Mutational analysis of a nanobody designed against IscU

The target was IscU from Coxiella: MQYSKEVLHYFFENVHAGELDKDDPHVRYGEIATSTEGHLFRLYLRCQNDIITEAKFQAYGSVVATAACEYVCRWAEGKTFDEANHLDSDQIQKALNLSSLQVHAALLIERLWKKTLCF

The starting nanobody, numbered sequentially like the target, was: QVQLVESGGGLVQAGGSLRLSCAASGYSFSTLSMGWYRQAPGKERELVAGIGTRGINIYYADSVKGRFTISRDNAKNTVYLQMNSLKPEDTAVYYCAAWDSRDIDAEYWGQGTQVTVSS

This is the structural model for those sequences.
């Protein structure tokens, strides 16, 4: 499997890996697991005054999905919820320069993202 | 500007072990994510293992999980690949690679070291 330089950058430099307290009323939490592969991804967004102030994730899965989590966390910090609602898999695919064989990871993280924003 | 020099390759019997080293010079090692690629004759180069700047995020290809261990020593500017339970299928030229965490376009490669596993 060949990974773009963008995927490798976000995968190996995941400065947003971690967690926040999901019982904190200012933290939104999302989780997605794949039963066939046993992959697990968690996303935490701290929100104050309709602005995402801190993002964290935990990823136990593919390289591309992990890179997508880090990308989304970097992108989201400082965004309002209205801005955050515009994120989709197409944005993830372009930012990570994904091949057609890697698109499913972008769709998975878009689904995680939408779950987390709807928390 | 970054030079990567591999060592530790050679001929080994199946079931044996080798430890590859990659020394980095000419740049700050602490900003580099490091990895090992391999290329067998007639095959594409593949990422075998990778390690982030802080040594926390680690990748292994499925074909080497449980047998290979990547590690880094930032004081010695060196990344290691411990290869245990070697198989003839592991025969390849192994390349050290580095990606700069601060410059997504900065990618560096070593010249490669041959690993040959006899049956």
């Amino acid at each position: 499997m060949q990974y773009s330089k963008e995927v490798l950058h976000y995968f190996f430099e995941n400065v947003h890996a971690g967690e926040l307290d999901k019982d904190d009323p200012h933290v939104r939490y999302g989780e997605i697991a794949t039963s066939t592969e046993g992959h697990l991804f968690r996303l935490y967004l701290r929100c104050q005054n309709d602005i995402i102030t801190e993002a964290k994730f935990q990823a136990y899965g593919s390289v591309v999905a992990t890179a997508a989590c880090e990308y989304v966390c970097r992108w989201a910090e400082g965004k309002t919820f209205d801005e955050a609602n515009h994120l989709d898999s197409d944005q993830i695919q372009k930012a990570l320069n994904l091949s057609s064989l890697q698109v499913h990871a972008a769709l998975l993280i878009e689904r995680l993202w939408k779950k987390t924003l709807c928390f | 500007q970054v030079q990567l020099v591999e060592s530790g390759g050679g001929l080994v019997q199946a079931g044996g072990s080798l430890r590859l080293s990659c020394a980095a010079s000419g740049y700050s090692f602490s900003t580099l994510s490091m990895g090992w690629y391999r290329q067998a004759p007639g095959k594409e180069r593949e990422l075998v293992a990778g390690i982030g700047t802080r040594g926390i995020n680690i990748y292994y290809a499925d074909s080497v999980k449980g047998r290979f261990t990547i590690s880094r020593d930032n004081a010695k500017n060196t990344v290691y690949l411990q290869m245990n339970s070697l198989k003839p299928e592991d025969t390849a030229v192994y390349y050290c690679a580095a990606w700069d965490s601060r410059d997504i376009d900065a990618e560096y490669w070593g010249q490669g070291t041959q690993v040959t596993v006899s049956s």

Every structure and binding effect described here was a computational prediction rather than a measurement.

1. Owing to the mutation of Ala106 to Lys in CDR3, the modelled complex strengthened. Neither side chain touched the target steadily, so any benefit was probably indirect. Elsewhere, the binder's Asn57 gained a hydrogen bond to the backbone of target Phe12, while its Ser33 stopped packing against that residue. This design became the incumbent.

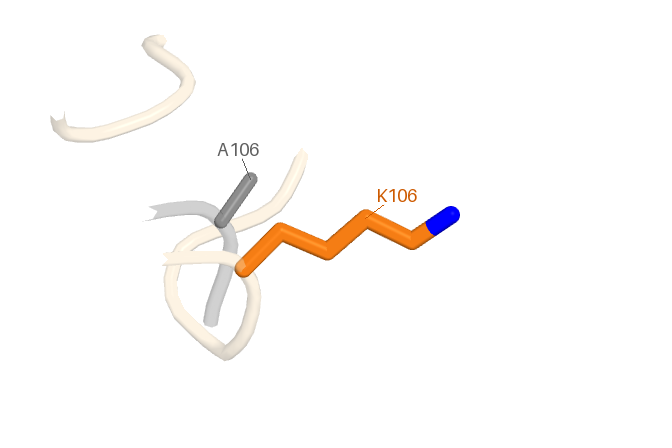
Ala106 to Lys, with no target residue near enough to draw; close-ups show the old side chain in gray, the new in orange and target residues in blue. Dashes in these pictures mark polar contacts in a single prediction; some don't hold up in repeat predictions, and the text doesn't count them.

2. Mutating Asn57 to Ser in CDR2, with Trp99 to Arg and Ser101 to Tyr in CDR3, was predicted to make the nanobody bind better. Ser57 still touched target Phe12 and hydrogen-bonded to Asn14, but its backbone partner shifted from Phe12 to Phe11. Arg99 lay against target Lys5 instead of Leu8 and Phe12. Tyr101 rested on target Glu13 as serine had, while the binder's Ser33 lost its hydrogen bond to that glutamate. The design could not apportion the gain, and all three mutations were carried forward.

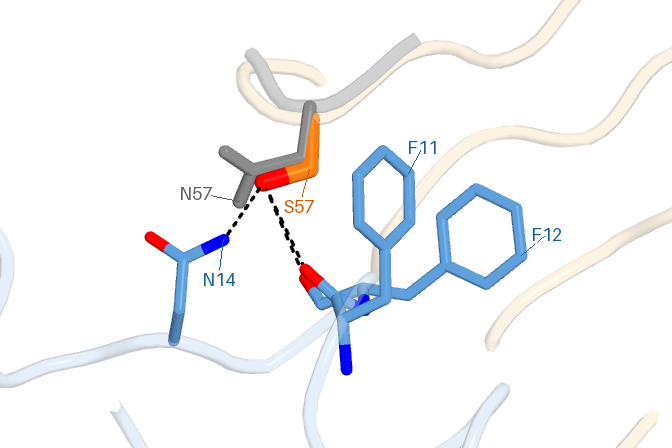
Asn57 to Ser, with target Phe11, Phe12 and Asn14.

3. For the Arg99 to Asn variant, the predicted affinity declined sharply. Arginine had packed against Lys5 in the target's helix, whereas asparagine made no steady contact, probably because it was too short to reach. The incumbent kept Arg99.

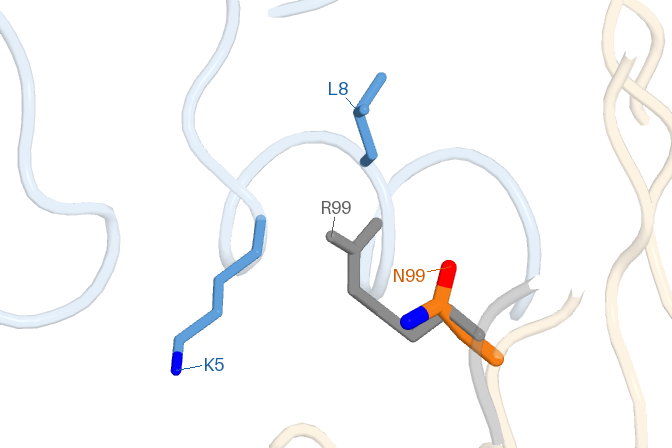
Arg99 to Asn, with target Lys5 and Leu8.

4. All told, the CDR2 variant combining Gly50 to Asp, Gly52 to Ser and Ser57 to Asp was predicted to bind far more weakly. It could not be placed reliably on the target. Both glycines had grazed target Phe12, and Ser57 had hydrogen-bonded to Asn14 and the Phe11 backbone. Added bulk and charge may have suited this aromatic patch poorly, though the mutations were not separable here. The incumbent stood.

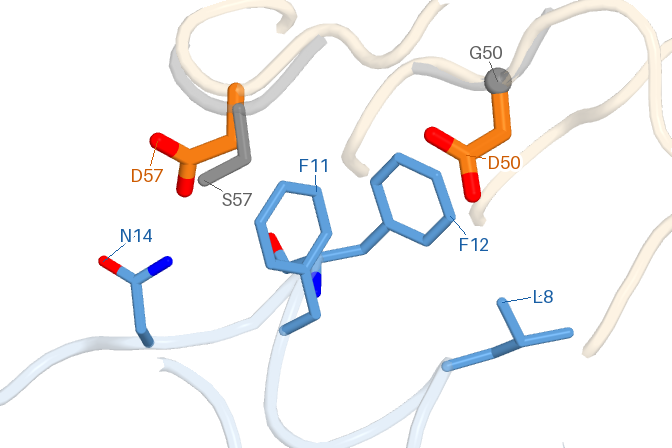
Ser57 to Asp and Gly50 to Asp, laid onto the earlier pose, with target Leu8, Phe11, Phe12 and Asn14.

5. For the variant returning Arg99 to Trp, the computed strength of binding shrank. Tryptophan packed against target Leu8 instead of Lys5, and the binder's Ser33 recovered its hydrogen bond to Glu13. With asparagine having fared worse still, the position appeared to need reach and to prefer the flexible arginine, which was retained.

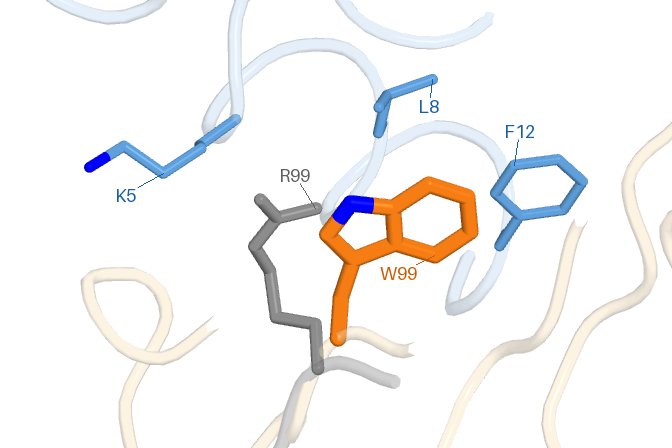
Arg99 to Trp, with target Lys5, Leu8 and Phe12.

6. On this prediction, Gly50 to Asp, Thr53 to Asn and Ile58 to Met together would make binding much weaker. No dependable pose emerged for this CDR2 design. Thr53 had hydrogen-bonded to target Glu13, while Gly50 and Ile58 had only brushed the Phe12 region. Asp50, shared with design 4, was a plausible but unisolated cause. The incumbent was unchanged.

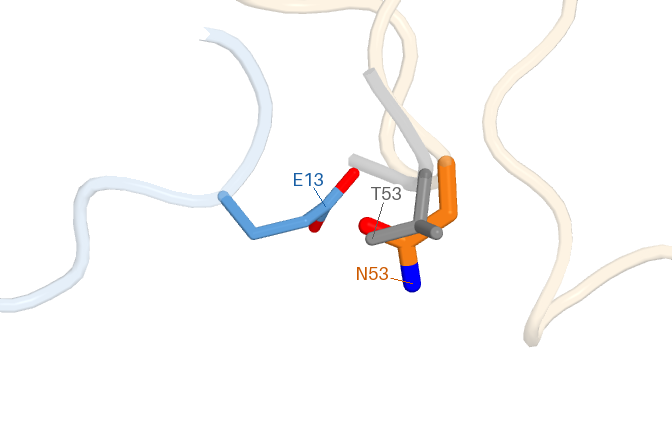
Thr53 to Asn, laid onto the earlier pose, with target Glu13.

7. Owing to Tyr59 to Arg in CDR2, the modelled complex weakened greatly. The tyrosine had packed against target Tyr3, Phe12 and Val63, and with arginine the binding position became uncertain. A flexible, charged side chain was presumably a poor substitute for a flat ring on this hydrophobic surface. Tyr59 was kept.

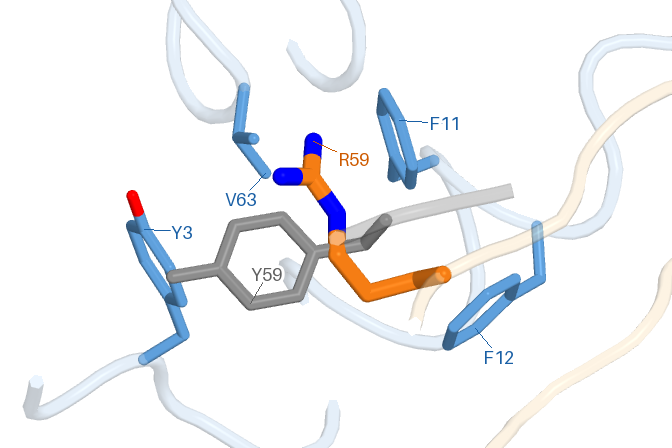
Tyr59 to Arg, with target Tyr3, Phe11, Phe12 and Val63.

8. Mutating Thr53 to Ser in CDR2 made the nanobody bind better in the model. Serine preserved both hydrogen bonds to target Glu13, including the backbone one, and gave up only threonine's packing against it. The hydroxyl thus seemed to matter more than the methyl group, although the contacts did not explain the gain itself. This design became the incumbent.

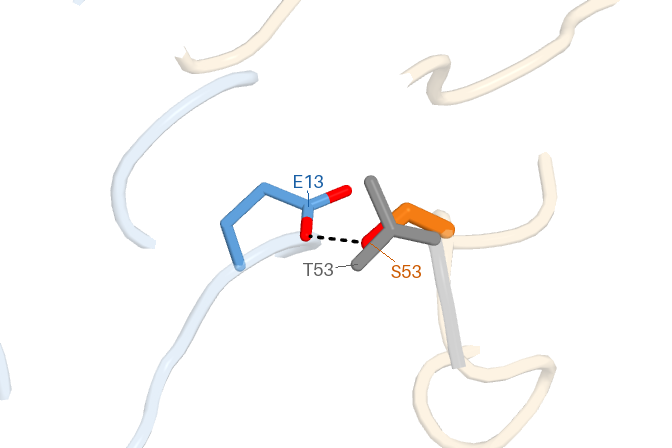
Thr53 to Ser, with target Glu13.

9. For the Ile104 to Asp variant in CDR3, the predicted affinity fell steeply. Isoleucine had lain across Lys5, Glu6 and His9 of the target helix. Aspartate held no steady contact, and the binder's Arg99 also lost its packing on Lys5. The likely causes were the loss of nonpolar surface and a negative charge near Glu6. The incumbent remained.

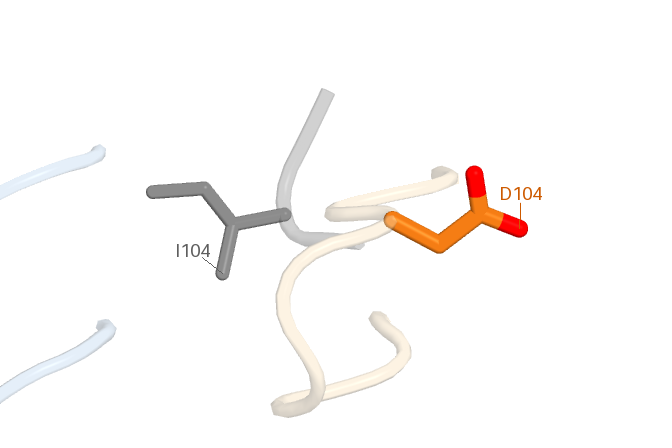
Ile104 to Asp, with the old binder laid onto the new pose and no target residue near enough to draw.

10. All told, Gly52 to Tyr, Ser53 to Arg and Ser57 to Ile gave a variant expected to bind far more weakly. Its pose was unreliable. Three small CDR2 residues beside the target's stretch from Phe11 to Asn14 had been enlarged, and two hydrogen-bonding hydroxyls removed. Crowding or lost hydrogen bonds could have accounted for the result, and the mutations were discarded.

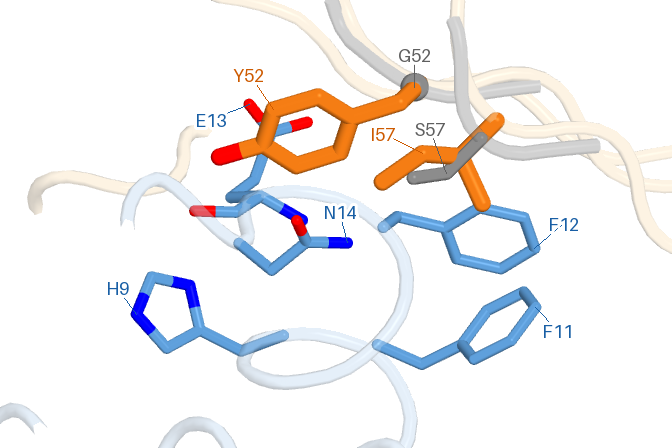
Ser57 to Ile and Gly52 to Tyr, laid onto the earlier pose, with target His9, Phe11, Phe12, Glu13 and Asn14.

11. For the Tyr101 to Asn variant, the computed strength of binding persisted at about the same level. Asparagine packed against target Glu13 as tyrosine had and added a hydrogen bond to it. The ring therefore appeared dispensable, and the extra bond brought no evident advantage. The incumbent kept Tyr101.

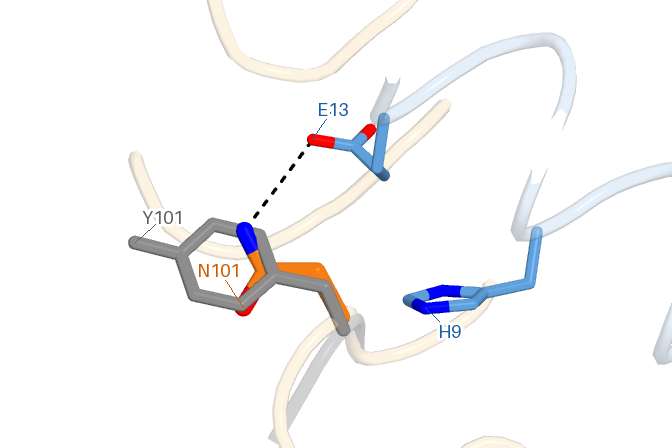
Tyr101 to Asn, with target His9 and Glu13.

12. On this prediction, Ile104 to Asn would make binding weaker. Asparagine only grazed target Lys5, where isoleucine had covered Lys5, Glu6 and His9. The decline was milder than with aspartate, suggesting that lost packing was costly in itself and that negative charge added to the cost. Ile104 was retained.

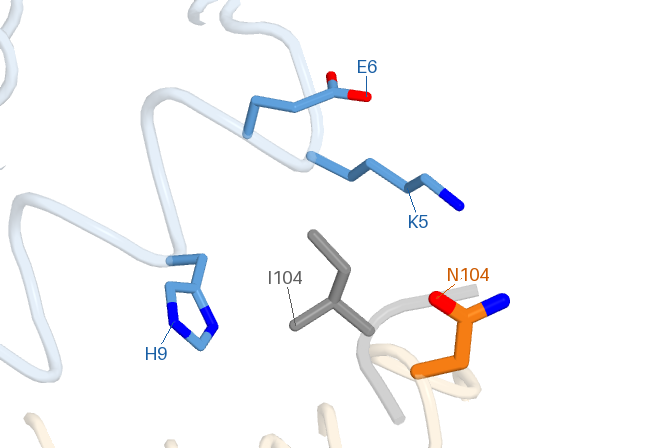
Ile104 to Asn, with target Lys5, Glu6 and His9.

13. Owing to Gly50 to Asp alone, the modelled complex weakened severely. Glycine had made only glancing contact with target Phe12, yet its replacement left no credible pose. Its value probably lay in leaving room for that ring, which aspartate would confront with bulk and charge. This mutation could have sufficed to explain designs 4 and 6, leaving their other mutations unjudged. The incumbent stood.

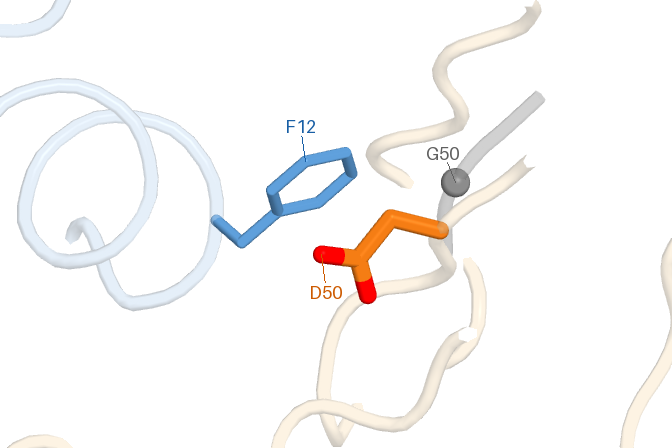
Gly50 to Asp, with target Phe12.

14. Mutating Ile51 to Lys in CDR2 was predicted to make the nanobody bind worse. Both residues merely brushed target Phe12, so the contacts offered no explanation. This isoleucine commonly faces the nanobody core, and a charge there may have unsettled the loop. The mutation was not adopted.

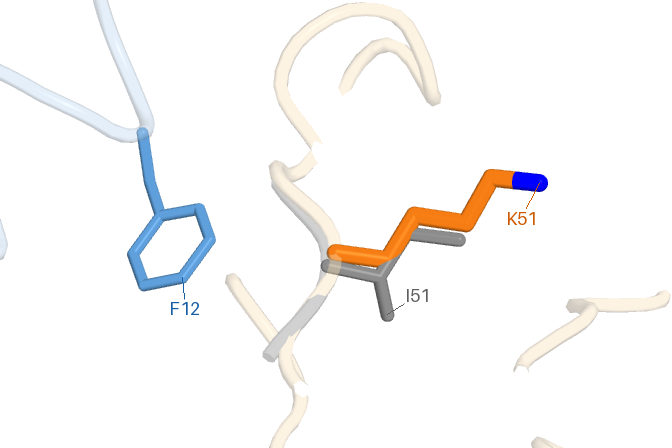
Ile51 to Lys, with target Phe12.

15. For the variant with Gly50 to Leu, Ser53 to Asp and Asp105 to Tyr, the predicted affinity declined sharply. No trustworthy pose was found. Leucine added bulk beside target Phe12, Asp53 put a like charge where serine had bonded to Glu13, and Tyr105 in CDR3 could not reproduce the salt bridge to Lys5. Any of these might have been responsible, and the incumbent remained.

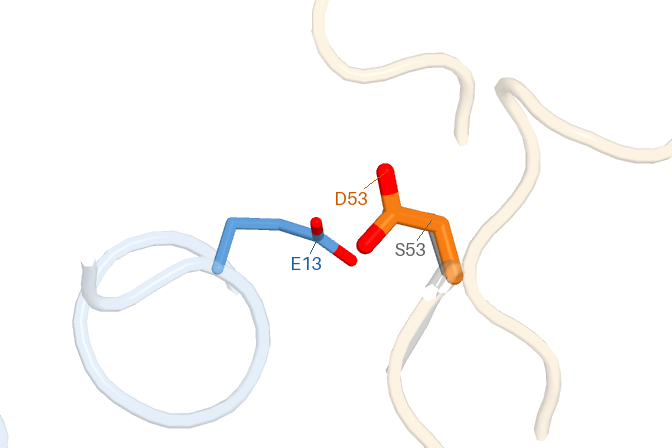
Ser53 to Asp, laid onto the earlier pose, with target Glu13.

16. All told, the Ser33 to Asp variant in CDR1 was predicted to bind about as well as the incumbent. Aspartate packed against target Phe12 and Glu13, which serine had hardly reached, but brought its negative charge close to Glu13. The binder's Arg54 also lost its hydrogen bond to the backbone of target Asn14. These effects may have cancelled, and Ser33 was kept.

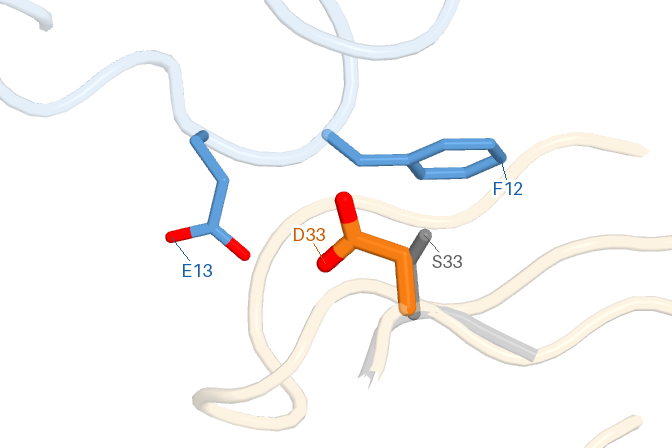
Ser33 to Asp, with target Phe12 and Glu13.

17. For the variant with Gly50 to Phe, Tyr59 to Phe and Arg99 to Glu, the computed strength of binding shrank greatly. The complex had no well-defined pose. Phe59 retained the ring that had met target Tyr3, Phe12 and Val63, but Phe50 added bulk beside Phe12, and Glu99 shortened the side chain that had reached Lys5 and reversed its charge. Earlier losses made positions 50 and 99 the likelier causes, though neither was isolated here. The incumbent was retained.

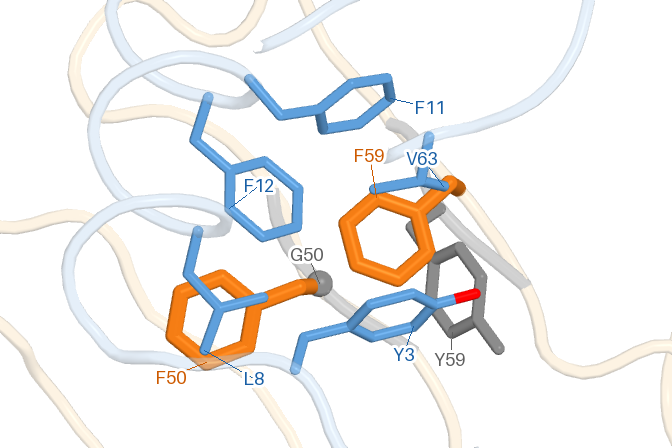
Tyr59 to Phe and Gly50 to Phe, laid onto the earlier pose, with target Tyr3, Leu8, Phe11, Phe12 and Val63.

The best design overall was design 8, which carried Thr53 to Ser, Asn57 to Ser, Trp99 to Arg, Ser101 to Tyr and Ala106 to Lys. It was predicted, with a confidently modelled interface, to bind far better than the starting nanobody.

Its sequence was: QVQLVESGGGLVQAGGSLRLSCAASGYSFSTLSMGWYRQAPGKERELVAGIGSRGISIYYADSVKGRFTISRDNAKNTVYLQMNSLKPEDTAVYYCAARDYRDIDKEYWGQGTQVTVSS

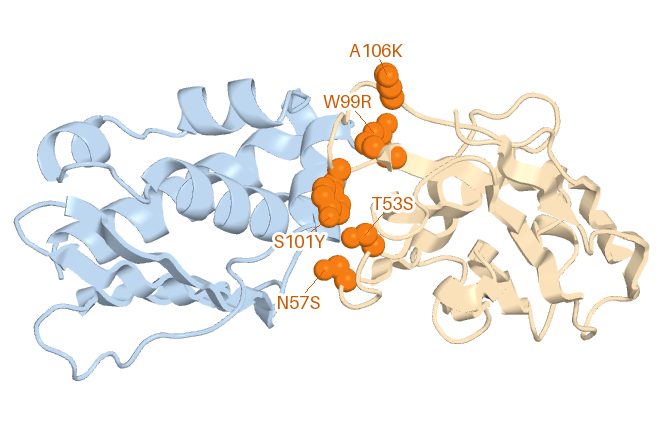
The final complex, with the target in pale blue, the binder in pale orange and side chains differing from the start as orange spheres.

The predictions favored a CDR2 that fitted closely around the target's Phe11 to Asn14. This meant glycine at 50 beside Phe12, small hydroxyl side chains at 53 and 57 to bond with Glu13, Asn14 and the Phe11 backbone, and the Tyr59 ring against Tyr3, Phe12 and Val63. Against the target helix, they favored a CDR3 with long Arg99 reaching Lys5 and nonpolar Ile104 across Lys5, Glu6 and His9. Lys106 helped without steady contact. The Asp105 salt bridge to Lys5 and the hydrogen bonds from Arg54 to Asn14 and from framework Glu44 and Arg45 to Gln2 were present, but those residues were never mutated alone.

Positions 33 and 101 each tolerated another polar residue. The predictions disfavored lysine at 51, arginine at 59, asparagine or tryptophan at 99, and short polar residues at 104, especially aspartate. Every design that replaced Gly50 lost its reliable pose, so the space beside target Phe12 appeared best left open.